Side-chain replacements in a nanobody against a cobalt transporter protein

The target was the cobalt ABC transporter substrate-binding protein, or possibly one domain of it: MKKTLSLAIAALSLTATAQAHQVWIEQPAGKPPVIRFGEFAENLREASPGYLDSFGKMSATLITAKGEAPLTVTKAADGFTLSGKVDKKDGLVAESPMSALRKFKQGGGEALETWFQMSARYVPTTAAAVAPKLVMDIVPTGQAGEFEVVLKGQPLPKAKLVAMVDSGWEQTAYTDAQGKARFVLPWKTQYVLRAMHIDRTPGERPAANGPEHYDAIGYVSTLTFVKPDGVAPLPAAPVRPPNKLPAAAAPAAPAAAAPAAPAAAAPAK

The starting nanobody, numbered sequentially along the chain rather than by an antibody scheme, was: QVQLVESGGGLVQVGGSLRLSCVVSGSVYGIEYMGWYRQAPGKRREMVADIYSDGDTDYAGSVKGRFTISRDNAKKTSYLQMNNVKPEDTGVYYCRLLSPKDYWGQGTQVTVSS

The two are predicted to dock like this:
């Protein structure tokens, strides 16, 4: 199915296509936080050299009761490590544009030159409401299993929000008129919630040799938290190896790994 | 240091042909795709043709049937064969490489004259 990753955006008229990649934040015990790129529910983490090299500047911000502070971001082999004094009771946000425009087909229509903006939030608890900060953000409302999707400071209604765990279990909900969605979250485990939104307002960005036009901005945002209670989780999905780029100097035949594009969608074909 | 060097630009008469080349110098880990874009004075830079690592190609509607993109993996080179050129094909042609970092060449001028 991976050859069709870029096709599953419009729900109404076309067969669902391949999963879109996301960034998310992990808080490993005794180690600095790390930003991953890949498919959380498929246990796929992209690597460098490889599709982890798809980003412009990755920025991260620590959110504490006393305010906000930037964090130093360092690219490693399998993610971006965050350095600084980070307490597990604090929040984190991260964001990066993808470095290249990507062709993106929505519902089998004409491909759009799309500038993807990848964002992630970590919250230490979902028991309290969190003020949004990211351009597209997913925040807890403080009510059990309830989250709000915000775009450019406004609630985003009718947004598809997918809750994932690393076993491959997923639940989909759509936000209401107030931008809120509710889940039944049974597992005592880490969750990653993901939302995607295509803003078809065209624009220009600075680029080599002058401004570069884009047809759309693609927002892909996540929220990570650990639910401290519930049913013991199923085993994690088998580790998927990172995708390989096609070799630069190899013979003409392309490598089979090409179908997993690093942006929210595979390159348009 | 990765560099893209375009060549083959110049004057061509309406209805004529021209072949552009783009050579990748330096080390890249891999090539996701290569493409050709063009920019006429006062206009946006627009996609003309691209080719993916699996050989799949795409073309702007205005050049389909007249232009052909190809690549030589051994030479790390892409080609744009321009046939039956028209005045509206005039512009600066830029090579693009995605690896997955985004690289652009400096551009080569194509001028179609009657």
């Amino acid at each position: 199915m991976k050859k069709t990753l870029s096709l599953a955006i419009a729900a109404l008229s076309l067969t669902a296509t391949a999963q879109a990649h996301q960034v998310w934040i992990e808080q490993p015990a005794g180690k600095p936080p790390v930003i991953r790129f890949g498919e959380f529910a498929e246990n796929l983490r992209e690597a460098s050299p490889g599709y982890l090299d798809s980003f412009g500047k990755m920025s991260a911000t620590l959110i504490t009761a006393k305010g906000e502070a930037p964090l130093t971001v360092t690219k490693a082999a399998d993610g971006f490590t965050l350095s600084g004094k980070v307490d597990k009771k604090d929040g984190l946000v991260a964001e990066s544009p993808m470095s290249a425009l990507r062709k993106f087909k929505q519902g089998g229509g004409e491909a759009l030159e799309t500038w993807f903006q990848m964002s992630a939030r970590y919250v230490p608890t979902t028991a309290a409401a969190v003020a949004p900060k990211l351009v597209m953000d997913i925040v807890p409302t403080g009510q059990a299993g309830e989250f709000e999707v915000v775009l450019k400071g406004q609630p985003l209604p009718k947004a598809k929000l997918v809750a994932m765990v690393d076993s491959g279990w997923e639940q989909t909900a759509y936000t209401d008129a107030q931008g809120k969605a509710r889940f039944v979250l049974p597992w005592k485990t880490q969750y990653v919630l993901r939302a995607m939104h295509i803003d078809r307002t065209p624009g220009e960005r600075p680029a080599a040799n002058g401004p570069e036009h884009y047809d759309a901005i693609g927002y892909v945002s996540t929220l990570t938290f650990v639910k401290p209670d519930g049913v013991a989780p199923l085993p994690a999905a088998p580790v998927r190896p990172p995708n390989k780029l096609p070799a630069a100097a190899a013979p003409a035949a392309p490598a089979a790994a090409a179908p997993a594009a690093p942006a929210a969608a595979a390159p348009a074909k | 240091q990765v560099q893209l060097v375009e060549s083959g630009g110049g004057l061509v008469q309406v209805g004529g042909s021209l072949r552009l080349s783009c050579v990748v110098s330096g080390s890249v880990y891999g090539i996701e795709y290569m493409g050709w874009y063009r920019q006429a004075p006062g206009k946006r830079r627009e996609m003309v043709a691209d080719i993916y690592s699996d050989g799949d190609t795409d073309y702007a509607g205005s050049v389909k049937g007249r232009f052909t993109i190809s690549r030589d993996n051994a030479k790390k080179t892409s080609y744009l064969q321009m046939n039956n050129v028209k005045p509206e094909d005039t512009g600066v042609y830029y090579c693009r490489l995605l690896s997955p970092k985004d690289y652009w060449g400096q551009g080569t001028q194509v001028t179609v004259s009657s």

Every structure and binding effect described here was computed, and none was measured.

The first round made the replacement Y33F in the binder's CDR1, where the tyrosine had no lasting contact with the target. Following Y33F, the binder was predicted to bind about as tightly as the starting design, which remained the current lead. The phenylalanine found no regular partner either. The two residues differ only by a hydroxyl group, which apparently contributed little in this pose.

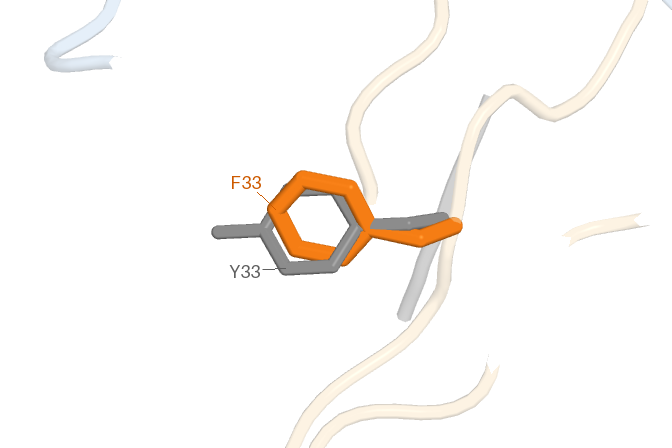
Y33F is shown with the old side chain in gray and the new one in orange; target residues, blue in these close-ups, are too distant to appear. These views use one predicted model apiece and draw its polar contacts as dashes; the discussion ignores those that don't recur across predictions.

Round two tried D50N in CDR2, where the aspartate formed a salt bridge with target K103. The binder bearing D50N underperformed the current lead in the prediction and was dropped. It could not be placed reliably on the target, so its contacts were unknown. Asparagine keeps the size of aspartate but lacks its charge, which suggested that the attraction to the lysine mattered.

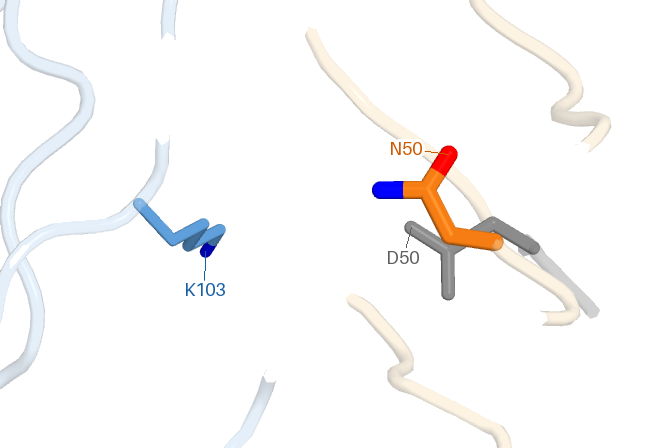
D50N is shown with target K103.

Round three made D102I in CDR3. The binder's aspartate lay against target A100 and formed a salt bridge with target R205, though it was also near the like charge of target E212. Our model estimated that D102I greatly diminished binding, and the current lead stayed. No dependable arrangement of the complex emerged. Losing the salt bridge and putting a hydrophobic group among charged residues probably cost more than any relief from repulsion.

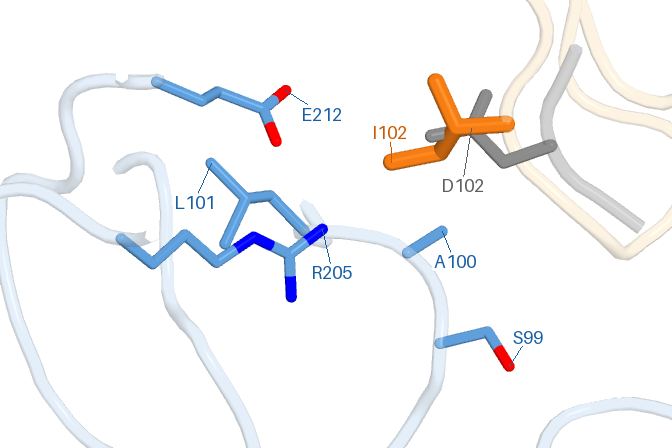
D102I is shown with target S99, A100, L101, R205 and E212.

Round four introduced G30Q in CDR1, where the glycine only grazed the target loop from L245 to A248. With G30Q swapped in, the design ended up a much weaker predicted binder and was set aside. Its position on the target was uncertain. A long polar side chain may have been hard to accommodate beside this largely nonpolar stretch without a hydrogen-bonding partner.

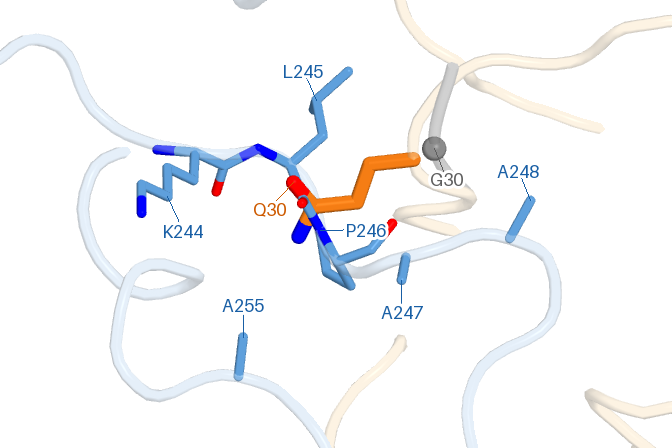
G30Q, laid onto the earlier design's pose, is shown with target K244 through A248 and A255.

Round five combined I31L in CDR1 with L98I and D102Y in CDR3. Binder I31 rested on target A248 and made a backbone-to-backbone hydrogen bond with target P246, while binder L98 lay against target R102. Binder D102 had its contact with target A100 and its salt bridge to R205. Under these replacements, predicted affinity moved sharply downward, and none was kept. The model gave no trustworthy complex, and the loss could not be assigned to any one change. Removing the aspartate was a plausible contributor, given round three, but the altered branching at positions 31 and 98 could also have mattered.

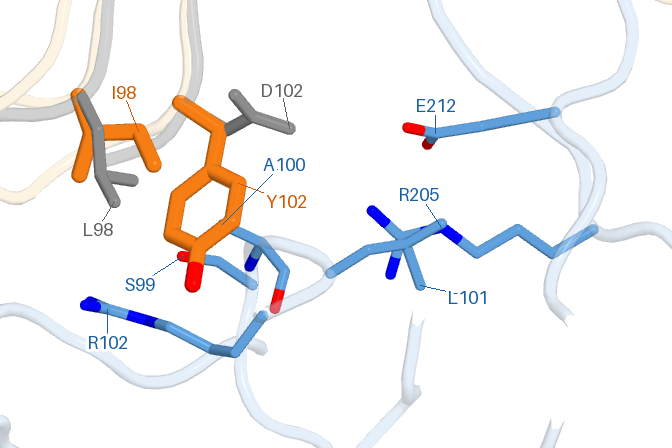
D102Y and L98I, laid onto the earlier design's pose, are shown with target S99 through R102, R205 and E212.

Round six tried P100N in CDR3. The proline nestled among target G50, Y51, D53, S54 and L245, at a patch that includes a helix. Following P100N, the binder was expected to bind far less tightly, so the proline stayed. The variant had no well-defined place on the target. Proline offers a compact nonpolar ring and restricts the backbone, and asparagine probably supplied neither the fit nor the stiffness.

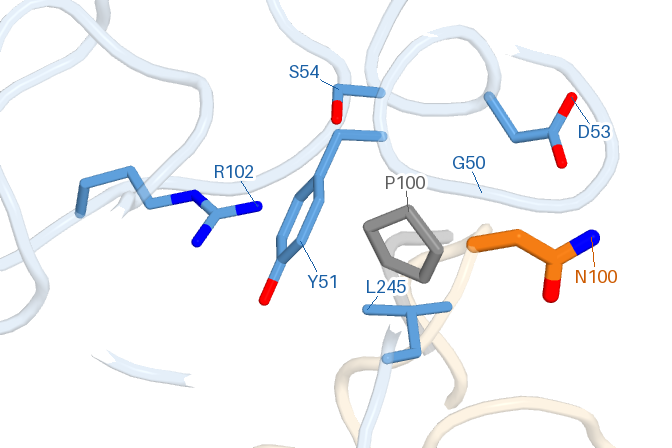
P100N, laid onto the earlier design's pose, is shown with target G50, Y51, D53, S54, R102 and L245.

Round seven made P100K, replacing the same proline that lay against target Y51 and its neighbors. The binder bearing P100K fell far short of the current lead in the calculation and was discarded. Its contacts could not be established. Although a lysine could in principle pair with target D53, the two replacements together suggested that the site favored proline's shape and rigidity over a flexible polar side chain.

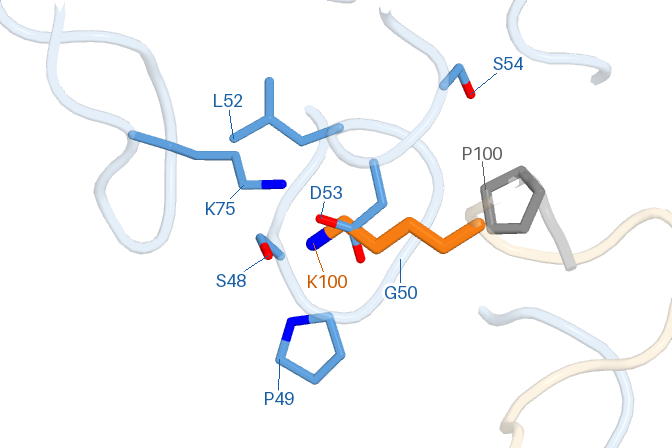
P100K, laid onto the earlier design's pose, is shown with target S48, P49, G50, L52, D53, S54 and K75.

Round eight introduced V28Y in CDR1, where the valine just brushed target A248. Our model estimated that V28Y reduced binding severely, and the valine was retained. The resulting complex was too uncertain to interpret, and so faint an original contact did not explain the loss. The large ring may have disturbed the shape of CDR1.

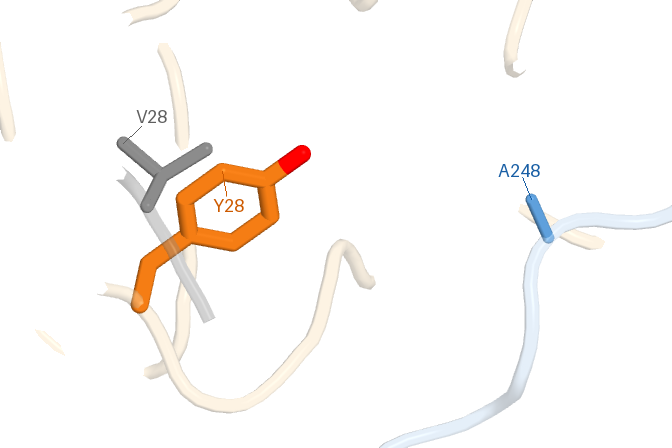
V28Y is shown with target A248.

Round nine made S99T in CDR3, where the binder's serine had only a marginal contact with target L245. With S99T swapped in, the design came out as a far weaker predicted binder, leaving the current lead unchanged. No reliable binding geometry was found. Threonine adds a methyl branch close to the backbone, which may have crowded the loop next to binder P100.

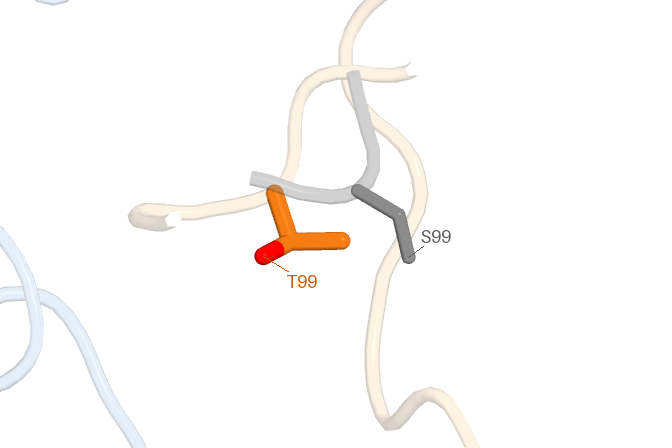
S99T is shown with no target residue close enough to be drawn.

Round ten tried K101T in CDR3. The binder's lysine made only glancing contact with target D53 and S99. Under K101T, predicted affinity moved upward, and this variant became the current lead. The threonine formed a hydrogen bond to the backbone of target D53. A short polar side chain probably suited the spot because it could make a defined interaction with less loss of freedom than a long lysine, which had formed no salt bridge with that aspartate.

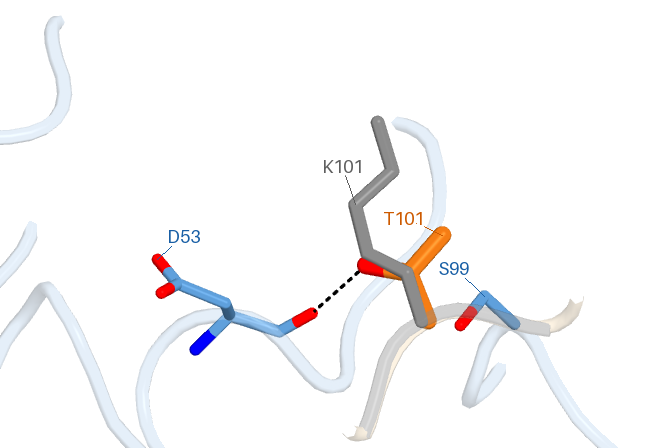
K101T is shown with target D53 and S99.

Round eleven added D54T, in CDR2, to the design carrying K101T. The aspartate skimmed P254, A257, A258 and P259 in the target's alanine- and proline-rich tail. Following D54T, the binder was predicted to bind much less tightly, and the replacement was dropped. The model could not settle where the variant sat. The slight original contacts offered no explanation, though the aspartate may have helped to shape the CDR2 turn.

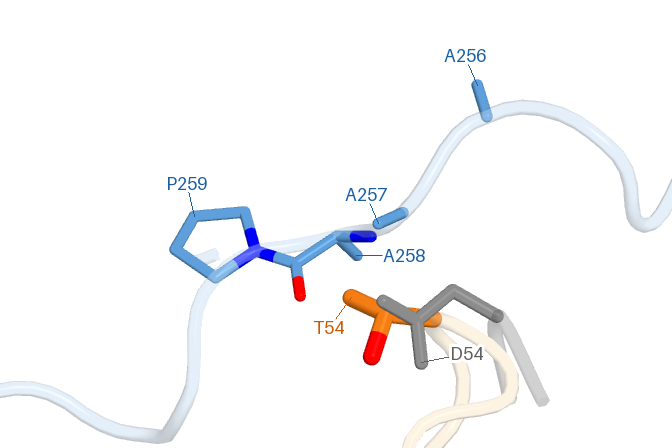
D54T, laid onto the earlier design's pose, is shown with target A256 through P259.

Round twelve combined G30L and Y33F in CDR1 with S53N in CDR2. Binder G30 grazed target L245 through A248, Y33 had no regular partner, and S53 rested against target P246. The binder bearing these replacements outperformed the current lead in the prediction and took its place, with all three carried forward. The pose shifted: L30 now lay against target Y51, F33 lay against target K103, and N53 only brushed target T15.

Unchanged binder residues also found new partners. Y37 formed a hydrogen bond with target K103, Y52 leaned against the same lysine, and D56 formed a salt bridge with target K105. Meanwhile, binder I31 lost its hold on target P246 and A248, and binder P100 left target L245. Leucine suits an aromatic neighbor better than the glutamine tried earlier, and aromatic rings can cover the hydrocarbon part of a lysine, so the new packing plausibly outweighed the losses. No single replacement could be credited, and Y33F alone had been neutral in the starting design.

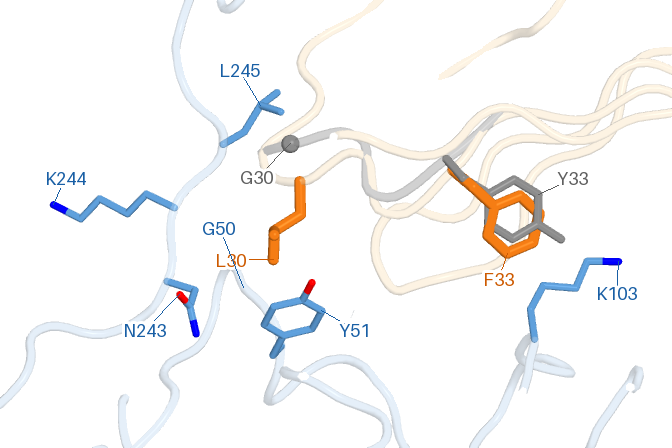
G30L and Y33F, with the old binder laid onto the new pose, are shown with target G50, Y51, K103 and N243 through L245.

Round thirteen made D54N in CDR2, where the aspartate now lightly touched target A252. Our model estimated that D54N diminished binding greatly, so the current lead stayed. The asparagine had no persistent target contact, the pose shifted, and binder D56 lost its salt bridge to target K105. Both neutral replacements at position 54 had fared badly, hinting that its charge mattered indirectly, perhaps through attraction to nearby lysines.

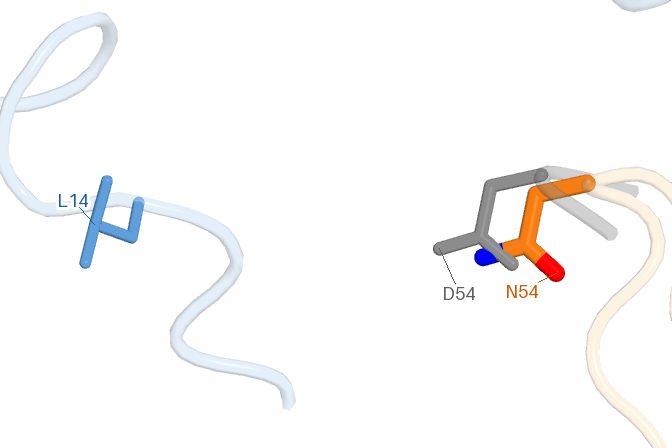
D54N is shown with target L14.

Round fourteen tried D58Y in CDR2. This aspartate had paired with target K103 at the start and now formed a salt bridge with target K105. With D58Y swapped in, the design ended up a much weaker predicted binder and was not kept. Its placement was unreliable. A bulky, neutral tyrosine probably could not substitute for a negative charge facing these lysines.

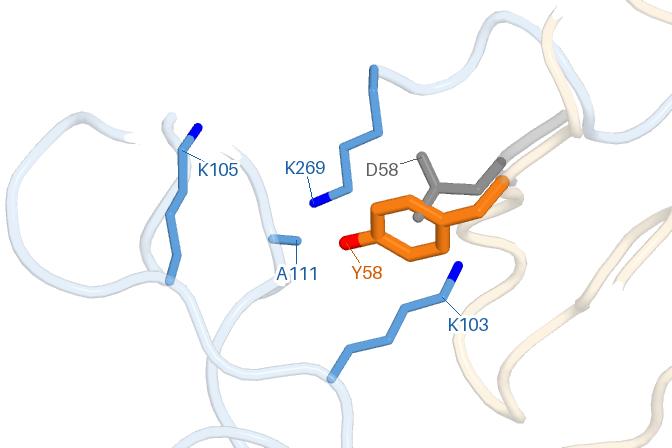
D58Y is shown with target K103, K105, A111 and K269.

Round fifteen made S99A in CDR3, where the binder's serine no longer had a consistent target contact. Under S99A, predicted affinity moved upward, and the variant became the current lead. The alanine had no consistent contact either. The pose shifted and binder D56 lost its salt bridge to target K105, as in round thirteen, so that bridge appeared dispensable. The contacts did not explain the gain. Taken with S99T, which was tried in an earlier design, it suggested that the loop preferred a small, unbranched residue here.

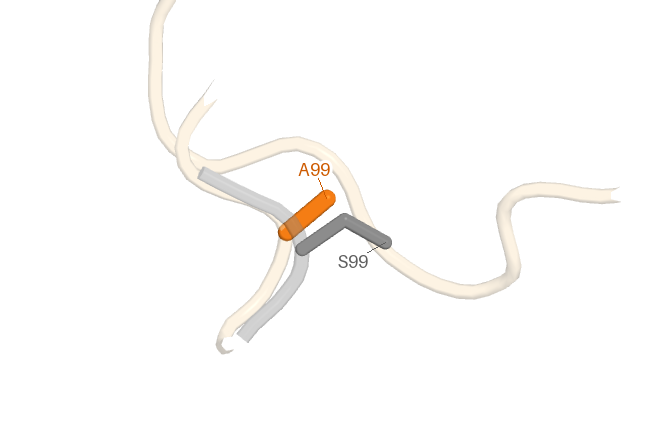
S99A is shown with no target residue close enough to be drawn.

The best design overall carried G30L, Y33F, S53N, S99A and K101T. It was predicted to bind far better than the start, although its modelled interface was only moderately certain. Its sequence was: QVQLVESGGGLVQVGGSLRLSCVVSGSVYLIEFMGWYRQAPGKRREMVADIYNDGDTDYAGSVKGRFTISRDNAKKTSYLQMNNVKPEDTGVYYCRLLAPTDYWGQGTQVTVSS

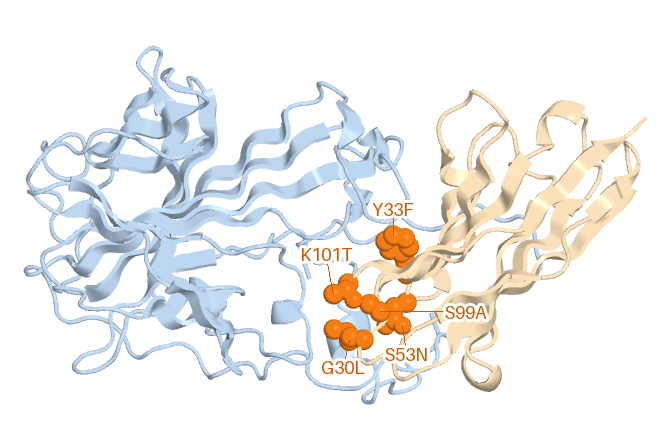
The whole final complex is shown with the target in pale blue, the binder in pale orange and the side chains that differ from the start as orange spheres.

In sum, the predictions favored acidic and aromatic side chains facing the target's basic stretch. In the final model, binder E32, D50 and D58 paired with target R102, K103 and K105, respectively, while binder L98 lay against R102 and binder F33 and Y52 against K103. Binder Y37 and R96 engaged target E113, and framework residues R44, R45 and W104 reached target H213, E212 and N209, although these positions were never varied. Around target P49, G50 and Y51, the predictions favored nonpolar packing from binder Y29, L30 and the rigid P100.

Within the binder's CDR3, they also favored a small residue at 99, a short polar one at 101 and aspartate at 102, even though the hydrogen bond from T101 and the salt bridge from D102 were not seen in the final model. The changes they disfavored were removing the binder's negative charge at 50, 54, 58 or 102, replacing P100 with a flexible polar residue, and introducing tyrosine at 28, glutamine at 30 or threonine at 99.